Side-chain replacements in an antibody against a STAS domain

The starting design is an antibody Fv, a pair of heavy and light variable domains, modelled against a STAS domain-containing protein from Pseudomonadota.

Target sequence, possibly one domain of the protein: MRLASHLDLGAAAPLLAEFKRARRQPIEVDASAVERIGGLCLQALLAAEATWRADSVPFRIVQPSQSFVEALRLAGAESILMPEATQ

Starting design: VH: EVQLQESGPSLVKPSQTLSLTCSVTGVSITNNKLNWIRKFPGNKFEYMGYIYYIDLTDYNPSLKSRISFTRDTSKNQFYLKLNSVTTEDTATYYCAIGQDFIWGAGTTVTVSS VL: DVVMTQSPVSLPVSLGDQASISCRSSQSLVMSNGDNYLHWFLQKPGQSPKLLIYKASNRASGVPDRFSGSGSGTDFTFKISRVEAEDLGVYFCFQSYKAPITFGGGTKLEIK

Predicted structure:
């Protein structure tokens, strides 16, 4: 699953729908193209991580862009979404 | 110290509903994954599913039409209902909390006429 | 569902022997980072299950180093280097790669 470059308000509903369809199987979320991420899309990622964790199924963010990592740090979400990246 | 205790009937007749309670001490269930697992005769485990927050629940597809989980955070208890039981539902039922499972002691339920 | 196949079903040993248990999955359990979502637990008679090995090769907290796990993908092995009386019981593998969690059929470790 590859994230769009601009994860704005209009991207939130399609993103949630895509996670709902992919549920119960391992997922690698490619964040290499991300230039911006808004609050609703960040909430969608947090909700997806929580759902995969509850399902006991692997969830990984892969190849994160610098902009993506910085957005997660600013929001305090890096340790939740990318626990191995924090050390 | 976290402890889980299953309670409910030891004998249920076919076609009836099995209802079990898990009572939890030592941790609040509110922000925890709450699991049910059963072990059939012959050492066959089956993961039945979980409830985590009221809007995050998942059931094993093999049970989806017959099973429901609920919880009561004020009593620190969570519950299993399994409808329309048959003799093939005879098992030891375990509740468990968390990702890494802190297991209860288990309760054996026999489904027999 | 992912099918987990354990062998042997029963493993008679003498105290001090090495024990080896096999677990196979119907599909790969490895992620691109090399992690294998295969785990091992022990259930002693009348007791609750106890996790021993997680992610194929990592010992859980408080688990003696005579217990080890290895393997990747679809084929996994659990070993006890020197069996002690407290190790007797039924050993299970299980996977947390694809929902629902599924379990092997168990291997009963017993004294000859």
């Amino acid at each position: 699953m590859r994230l769009a470059s601009h994860l704005d308000l209009g991207a939130a509903a399609p993103l949630l729908a895509e996670f709902k369809r992919a549920r119960r199987q391992p997922i690698e979320v490619d964040a290499s193209a991300v230039e911006r991420i808004g609050g609703l899309c960040l909430q969608a990622l947090l909700a997806a991580e929580a759902t995969w964790r509850a399902d006991s199924v692997p969830f990984r963010i892969v190849q994160p862009s610098q902009s993506f990592v910085e957005a997660l740090r600013l929001a305090g979400a890096e340790s939740i979404l990318m626990p191995e990246a924090t050390q | 110290e976290v402890q889980l205790q299953e309670s409910g009937p030891s004998l249920v007749k076919p076609s009836q509903t099995l209802s079990l309670t898990c009572s939890v001490t030592g941790v609040s269930i509110t922000n925890n994954k709450l699991n049910w697992i059963r072990k059939f005769p012959g050492n066959k485990f089956e993961y039945m599913g979980y409830i985590y927050y009221i809007d995050l629940t998942d059931y094993n597809p093999s049970l989806k039409s017959r099973i429901s989980f609920t919880r009561d955070t004020s009593k620190n208890q969570f519950y299993l209902k399994l409808n329309s039981v048959t003799t093939e539902d005879t098992a030891t039922y375990y509740c468990a909390i968390g990702q890494d499972f802190i297991w209860g002691a288990g309760t054996t339920v026999t489904v027999s006429s | 569902d992912v099918v987990m196949t354990q062998s042997p079903v029963s493993l008679p040993v003498s105290l001090g022997d090495q024990a080896s248990i096999s677990c196979r999955s119907s599909q790969s359990l490895v992620m691109s980072n090399g992690d294998n979502y295969l785990h091992w637990f022990l259930q002693k008679p009348g007791q609750s299950p106890k996790l021993l090995i997680y992610k194929a090769s990592n010992r859980a907290s408080g688990v003696p180093d005579r217990f080890s796990g290895s393997g990747s993908g679809t084929d996994f092995t659990f070993k006890i280097s020197r069996v002690e009386a407290e190790d007797l019981g039924v050993y299970f593998c299980f996977q947390s790669y694809k929902a629902p969690i599924t379990f092997g059929g168990g291997t009963k470790l017993e004294i000859k």

Numbering is sequential along each chain and follows no antibody scheme. The heavy chain sits against the target helix bearing Thr51, Arg53, Ala54 and Asp55, and reaches the target's loop residues Arg23 and Arg24. The light chain covers target Arg24 to Glu28, along with target Ser56, Pro58 and Arg60. Every structure described here, and every gain, loss or lack of change in binding, is a computed estimate rather than a measurement.

1. What does heavy L56D/Y59S do? In CDR-H2, Leu56 rests against target Thr51 and Ala54, while Tyr59 only grazes target Arg24. Predicted binding is greatly reduced, so the start remains the working design. Heavy Asp56 finds no steady partner, and Ser59 still just grazes the arginine. Hydrogen bonds appear elsewhere, to target Arg53 and Ser56, while light Ile101 leaves that serine. Trading a nonpolar contact on the helix for an unpaired charge is a likely cost, though either replacement could be responsible.

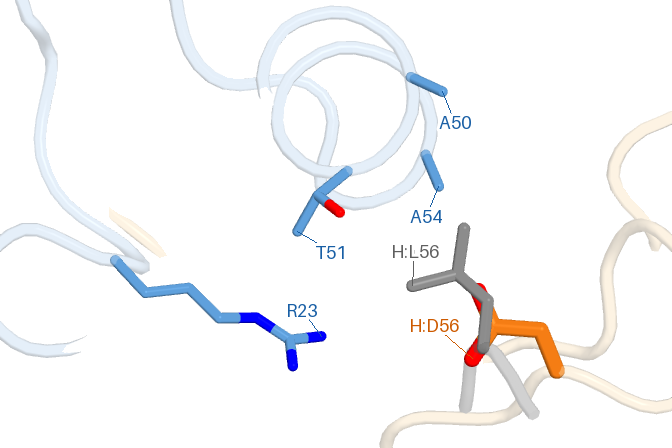
Heavy L56D, with the old side chain in gray, the new one in orange, and target Arg23, Ala50, Thr51 and Ala54 in blue. Only one of the repeated predictions is pictured each time, with dashes for its possible hydrogen bonds; a bond that most other predictions lack is treated as absent in the text.

2. How does light S32R/N33D fare? In CDR-L1, Ser32 hydrogen-bonds to the target's strand residues Glu28 and Arg60, and Asn33 lies against that arginine. The pair greatly reduces predicted binding and is dropped. Light Arg32 forms a salt bridge with target Glu28, as do light Asp33 and Asp35 with target Arg60. However, Asp33 also lies near target Glu84, and heavy Leu56 loses contact with target Ala54. The salt bridges may not repay the cost of crowding acids together and stripping water from charged groups.

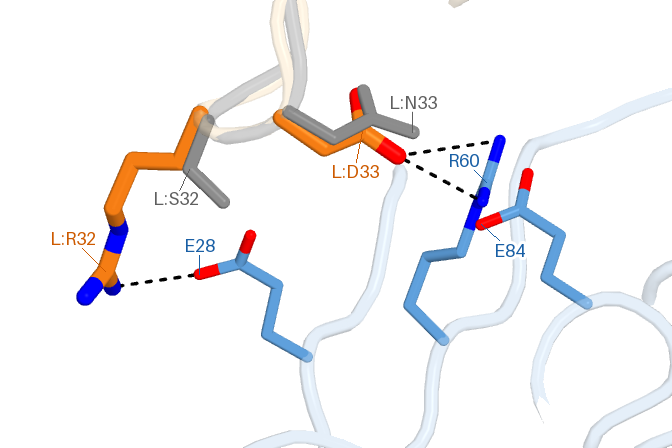
Light S32R/N33D with target Glu28, Arg60 and Glu84.

3. What follows from light Y97F/K98S? In CDR-L3, Tyr97 leans on target Pro26 and Lys98 on target Gln25. Predicted binding is improved, and this becomes the working design. Light Phe97 touches target Pro58 as well as Pro26, and light Ser98 hydrogen-bonds to target Gln25. A nonpolar ring plausibly suits the proline rings, and a short hydroxyl the glutamine amide, but their contributions cannot be separated.

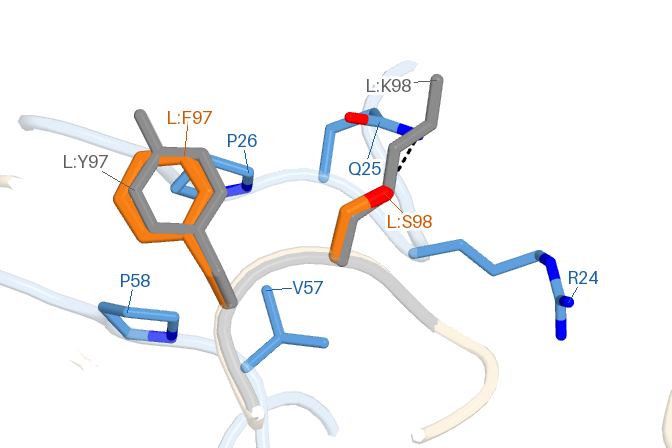
Light Y97F/K98S with target Gln25, Pro26 and Pro58.

4. What happens with heavy Y52F and light S96A? Heavy Tyr52 meets target Ala54, and light Ser96 meets target Ser56. Together the replacements improve predicted binding, and both join the working design. Each removes a hydroxyl and keeps the same partner, so the contacts do not explain the gain. There may simply be less polar surface to bury.

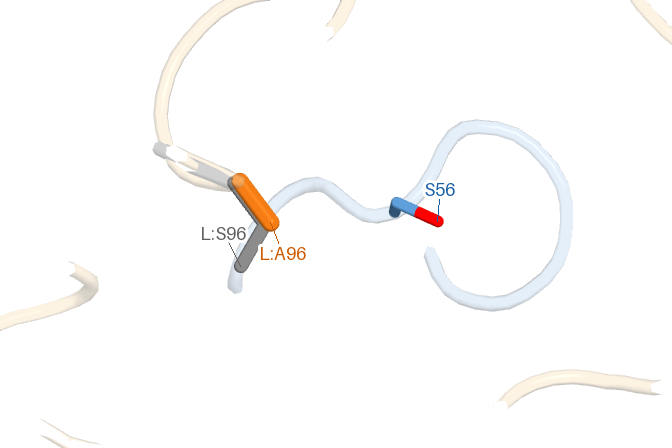
Light S96A with target Ser56.

5. How does light F97H/S98N compare? Light Phe97 spans target Pro26 and Pro58, and light Ser98 hydrogen-bonds to target Gln25. Predicted binding is sharply reduced, and the working design stands. Light His97 touches only target Pro26, while Asn98 loses the hydrogen bond and merely skims the nearby loops. The contacts gained in design 3 are gone, which probably contributes to the loss.

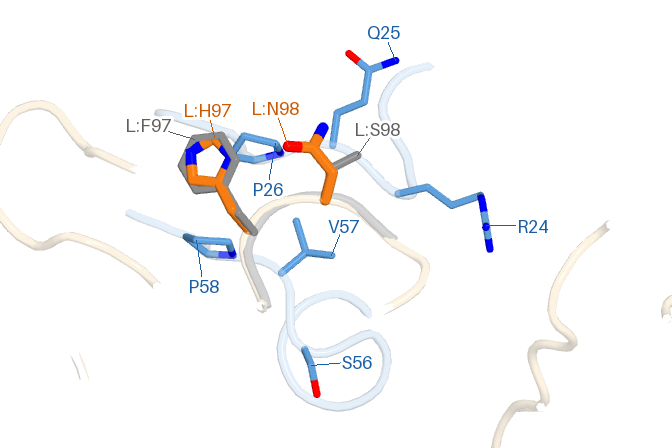
Light F97H/S98N with target Arg24, Gln25, Pro26, Val57 and Pro58.

6. What is the effect of light M31Y/A96P? Met31 in CDR-L1 lies across target Pro26, Glu28, Pro58 and Arg60, and Ala96 in CDR-L3 touches target Ser56. This design has greatly reduced predicted binding and is set aside. Light Tyr31 hydrogen-bonds to the backbone of target Ile27 and Arg60 but leaves Glu28, and light Pro96 makes only glancing contact. The rigid tyrosine may fit less well than flexible methionine, or proline may distort its loop.

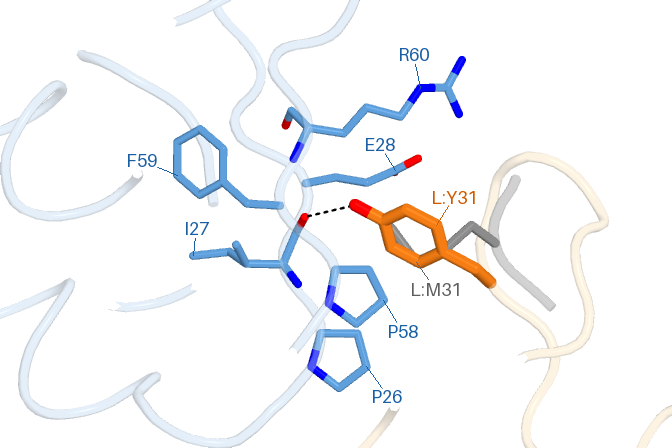
Light M31Y with target Pro26, Ile27, Glu28, Pro58 and Arg60.

7. What comes of heavy Y50F with light N33I? Tyr50 in CDR-H2 hydrogen-bonds to target Arg23 and Asp55 and rests on Ala54 and Asp55. In the working design, light Asn33 touches target Arg60 and hydrogen-bonds to target Glu84. Predicted binding is greatly reduced, and neither replacement is kept. Heavy Phe50 retains the packing without the hydrogen bonds. Light Ile33 bonds to target Arg60 through its backbone but loses Glu84, and neighboring light Ser32 loses some of its hydrogen bonding. Lost polar contacts at either site could account for the result.

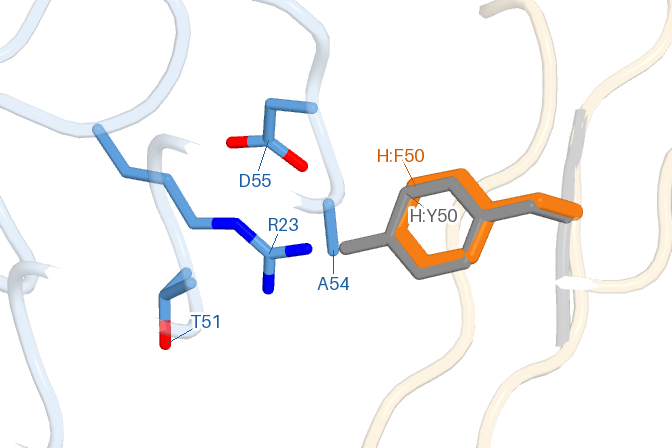
Heavy Y50F with target Arg23, Thr51, Ala54 and Asp55.

8. What does heavy T57D do? Thr57 in CDR-H2 only brushes target Arg23. The replacement improves predicted binding and is carried forward. The backbone of heavy Asp57 hydrogen-bonds to target Arg23, and heavy Leu56 regains its starting contact with target Thr51. Because the new bond uses the backbone, the aspartate may act indirectly, by settling the loop or adding negative charge near the target's arginines.

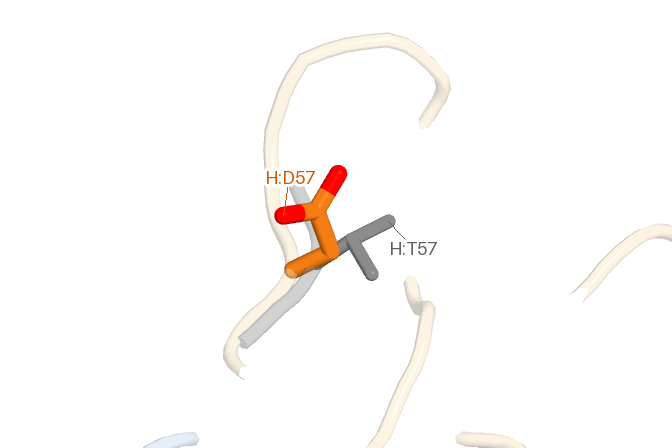
Heavy T57D, with no target residue near enough to be drawn.

9. How does light P100A fare? Pro100 in CDR-L3 makes only faint contact with target Arg24. Predicted binding is reduced by a wide margin, so the proline stays. The design cannot be placed reliably on the target. So faint a contact hardly explains this, and the proline more likely holds CDR-L3 in shape for its neighbors.

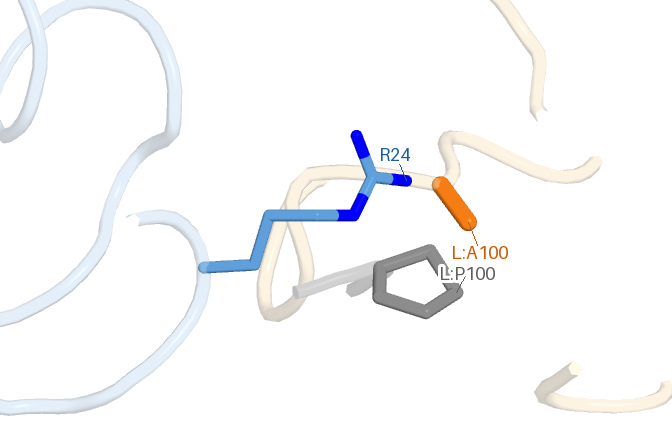
Light P100A with target Arg24.

10. What happens with heavy Y50T? Heavy Tyr50 lies on target Ala54 and Asp55 and hydrogen-bonds to Arg23 and Asp55. With threonine, predicted binding is greatly reduced, and the working design is retained. Heavy Thr50 scarcely reaches target Ala54. Heavy Phe52 picks up target Arg53, but light Asn33 and Ala99 lose hydrogen bonding to target Glu84 and Arg24, respectively. Read with design 7, this suggests that the site needs a hydroxyl held out at the length of a ring.

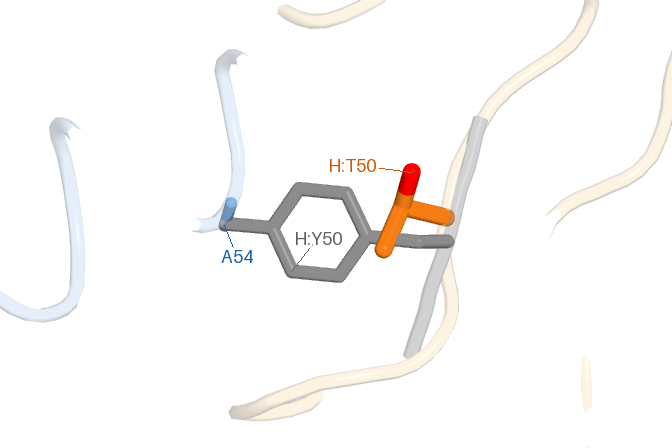
Heavy Y50T with target Ala54, the old binder laid onto the new pose.

11. What follows from heavy K33M with light Y37W? Lys33 in CDR-H1 touches target Ala54 and hydrogen-bonds to its backbone, while Tyr37 in CDR-L1 rests on target Pro58. The pair sharply reduces predicted binding and is discarded. No dependable binding arrangement emerges. Methionine cannot donate lysine's hydrogen bond, and tryptophan may be too bulky beside the proline, so either could be the cause.

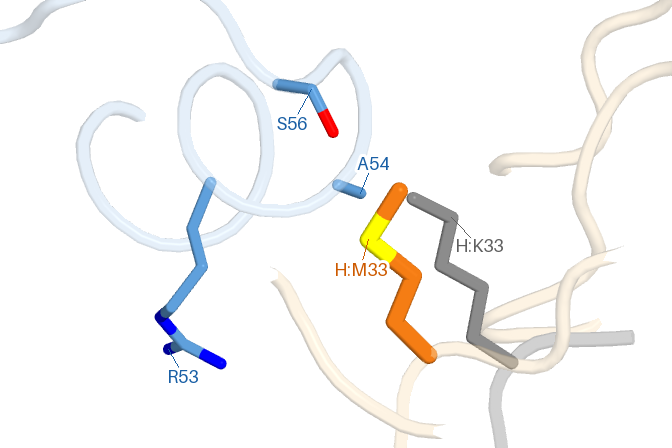
Heavy K33M with target Arg53, Ala54 and Ser56.

12. What is the effect of light D35I? Asp35 in CDR-L1 sits near target Glu84, another negative charge. Predicted binding is essentially unchanged, and the working design keeps aspartate. Light Ile35 removes the like-charge pairing but makes no lasting contact. The repulsion is presumably mild, perhaps screened by water.

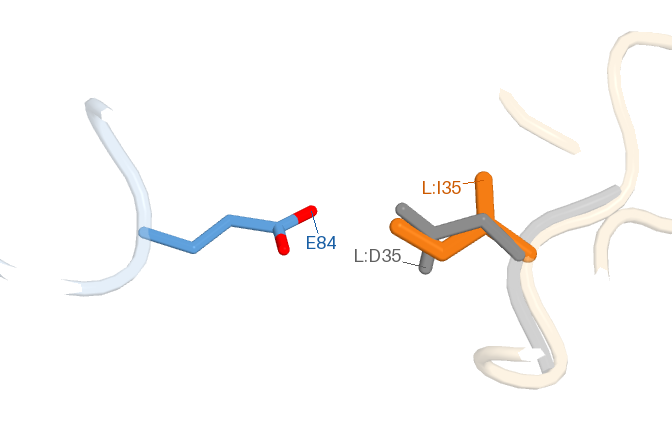
Light D35I with target Glu84.

13. How does heavy Y59D with light S98Y compare? Heavy Tyr59 grazes target Arg24, and light Ser98 hydrogen-bonds to target Gln25. Predicted binding is reduced, and the pair is left behind. Heavy Asp59 has no steady contact, while light Tyr98 lies against target Gln25 and Pro26 without the hydrogen bond. Heavy Ile54 gains contact with target Ala50, but CDR-L1 loses hydrogen bonds to target Glu28 and Glu84. The added packing seems a poor exchange for these bonds, although losing heavy Tyr59 may also matter.

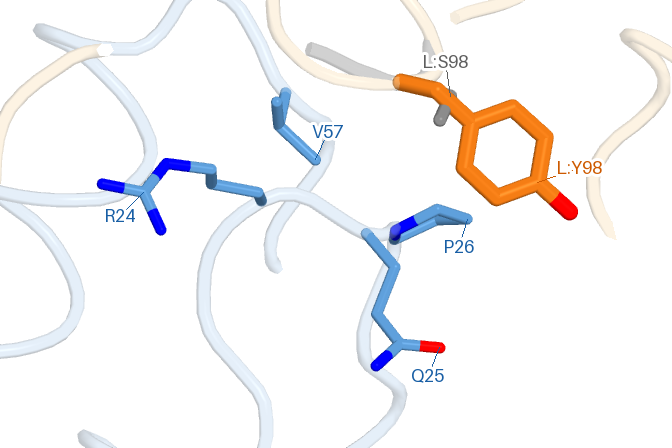
Light S98Y with target Arg24, Gln25, Pro26 and Val57.

14. What does light Y37D do? The ring of light Tyr37 lies against target Pro58. Aspartate greatly reduces predicted binding and is not adopted. The antibody's position on the target becomes uncertain. A short, charged side chain is probably a poor partner for proline. Design 11 hints that a larger ring is no substitute either, though tryptophan is never tested alone.

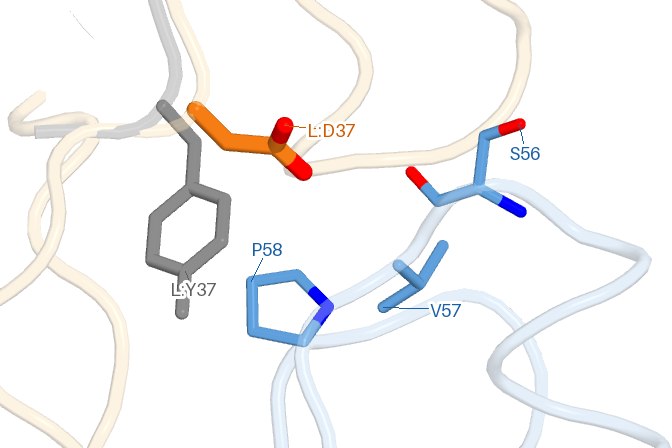
Light Y37D with target Ser56, Val57 and Pro58, the variant laid onto the earlier design's pose.

15. What comes of heavy K33Y/Q99Y? Lys33 in CDR-H1 and Gln99 in CDR-H3 touch target Ala54 and Arg53, respectively, and hydrogen-bond to their backbones. Predicted binding is greatly reduced, leaving the working design in place. The modelled complex is too uncertain to show new contacts. Backbone carbonyls near the end of a helix often lack partners, and slender, flexible donors may reach them where bulky rings cannot.

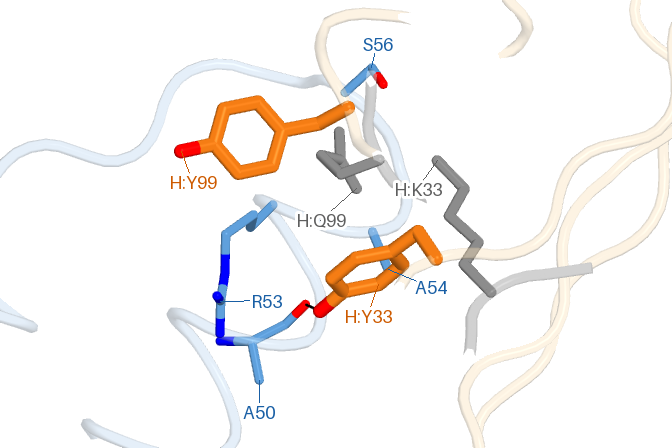
Heavy K33Y/Q99Y with target Ala50, Arg53, Ala54 and Ser56.

16. What happens with light A99E? Ala99 in CDR-L3 nestles against target Arg24, and their backbones are hydrogen-bonded. The replacement greatly reduces predicted binding, so alanine stays. Light Glu99 keeps the link between backbones and adds a salt bridge to target Arg24, but it presses against negatively charged target Asp55. Heavy Asp57 loses its bond to target Arg23, heavy Pro61 leaves target Arg24, and heavy Lys64 now lies near that arginine. Crowding and repulsion probably outweigh the salt bridge.

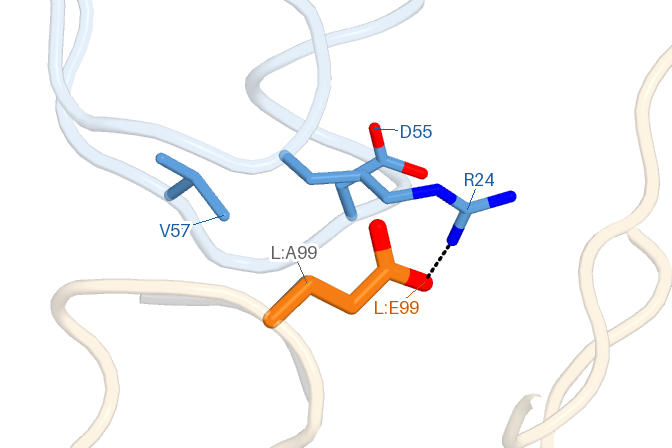
Light A99E with target Arg24, Asp55 and Val57.

The best overall is design 8, which carries heavy Y52F/T57D and light S96A/Y97F/K98S. Its predicted binding is greatly improved over the start, and its interface is modelled with confidence.

Final design: VH: EVQLQESGPSLVKPSQTLSLTCSVTGVSITNNKLNWIRKFPGNKFEYMGYIFYIDLDDYNPSLKSRISFTRDTSKNQFYLKLNSVTTEDTATYYCAIGQDFIWGAGTTVTVSS VL: DVVMTQSPVSLPVSLGDQASISCRSSQSLVMSNGDNYLHWFLQKPGQSPKLLIYKASNRASGVPDRFSGSGSGTDFTFKISRVEAEDLGVYFCFQAFSAPITFGGGTKLEIK

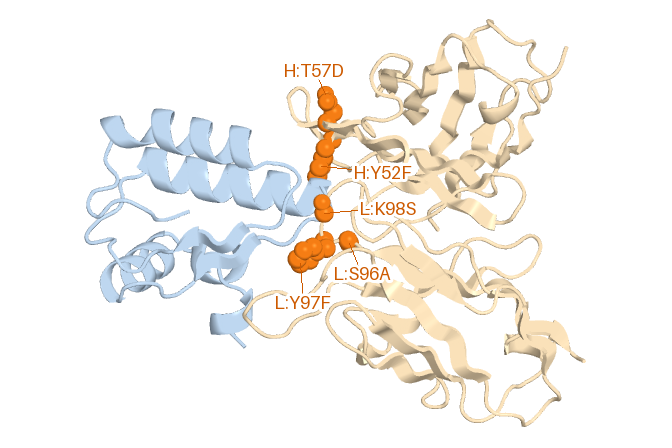
The whole final complex, with the target in pale blue, the binder in pale orange and the side chains that differ from the start as orange spheres.

Along the target helix, the predictions favor keeping flexible hydrogen-bond donors at heavy Lys33 and Gln99, with nonpolar side chains at heavy Phe52 and Leu56. Heavy Tyr50 appears to need both its ring and its hydroxyl. Near target Arg23 and Arg24, they favor acidic heavy Asp57 and Asp58, small light Ala99 and the adjoining light Pro100.

Around target Pro26 and Pro58, the predictions favor flexible, nonpolar light Met31 and aromatic light Tyr37 and Phe97, with small light Ala96 beside target Ser56. Short, neutral polar residues at light Ser32, Asn33 and Ser98 supply the surrounding hydrogen bonds. Many of these preferences rest on paired replacements, so they are less certain individually.

The predictions weigh against putting charge in place of nonpolar packing, bulky rings in place of slender hydrogen-bonding residues, or new salt bridges where they also bring like charges together. They also suggest caution in removing a loop proline, however little of the target it touches.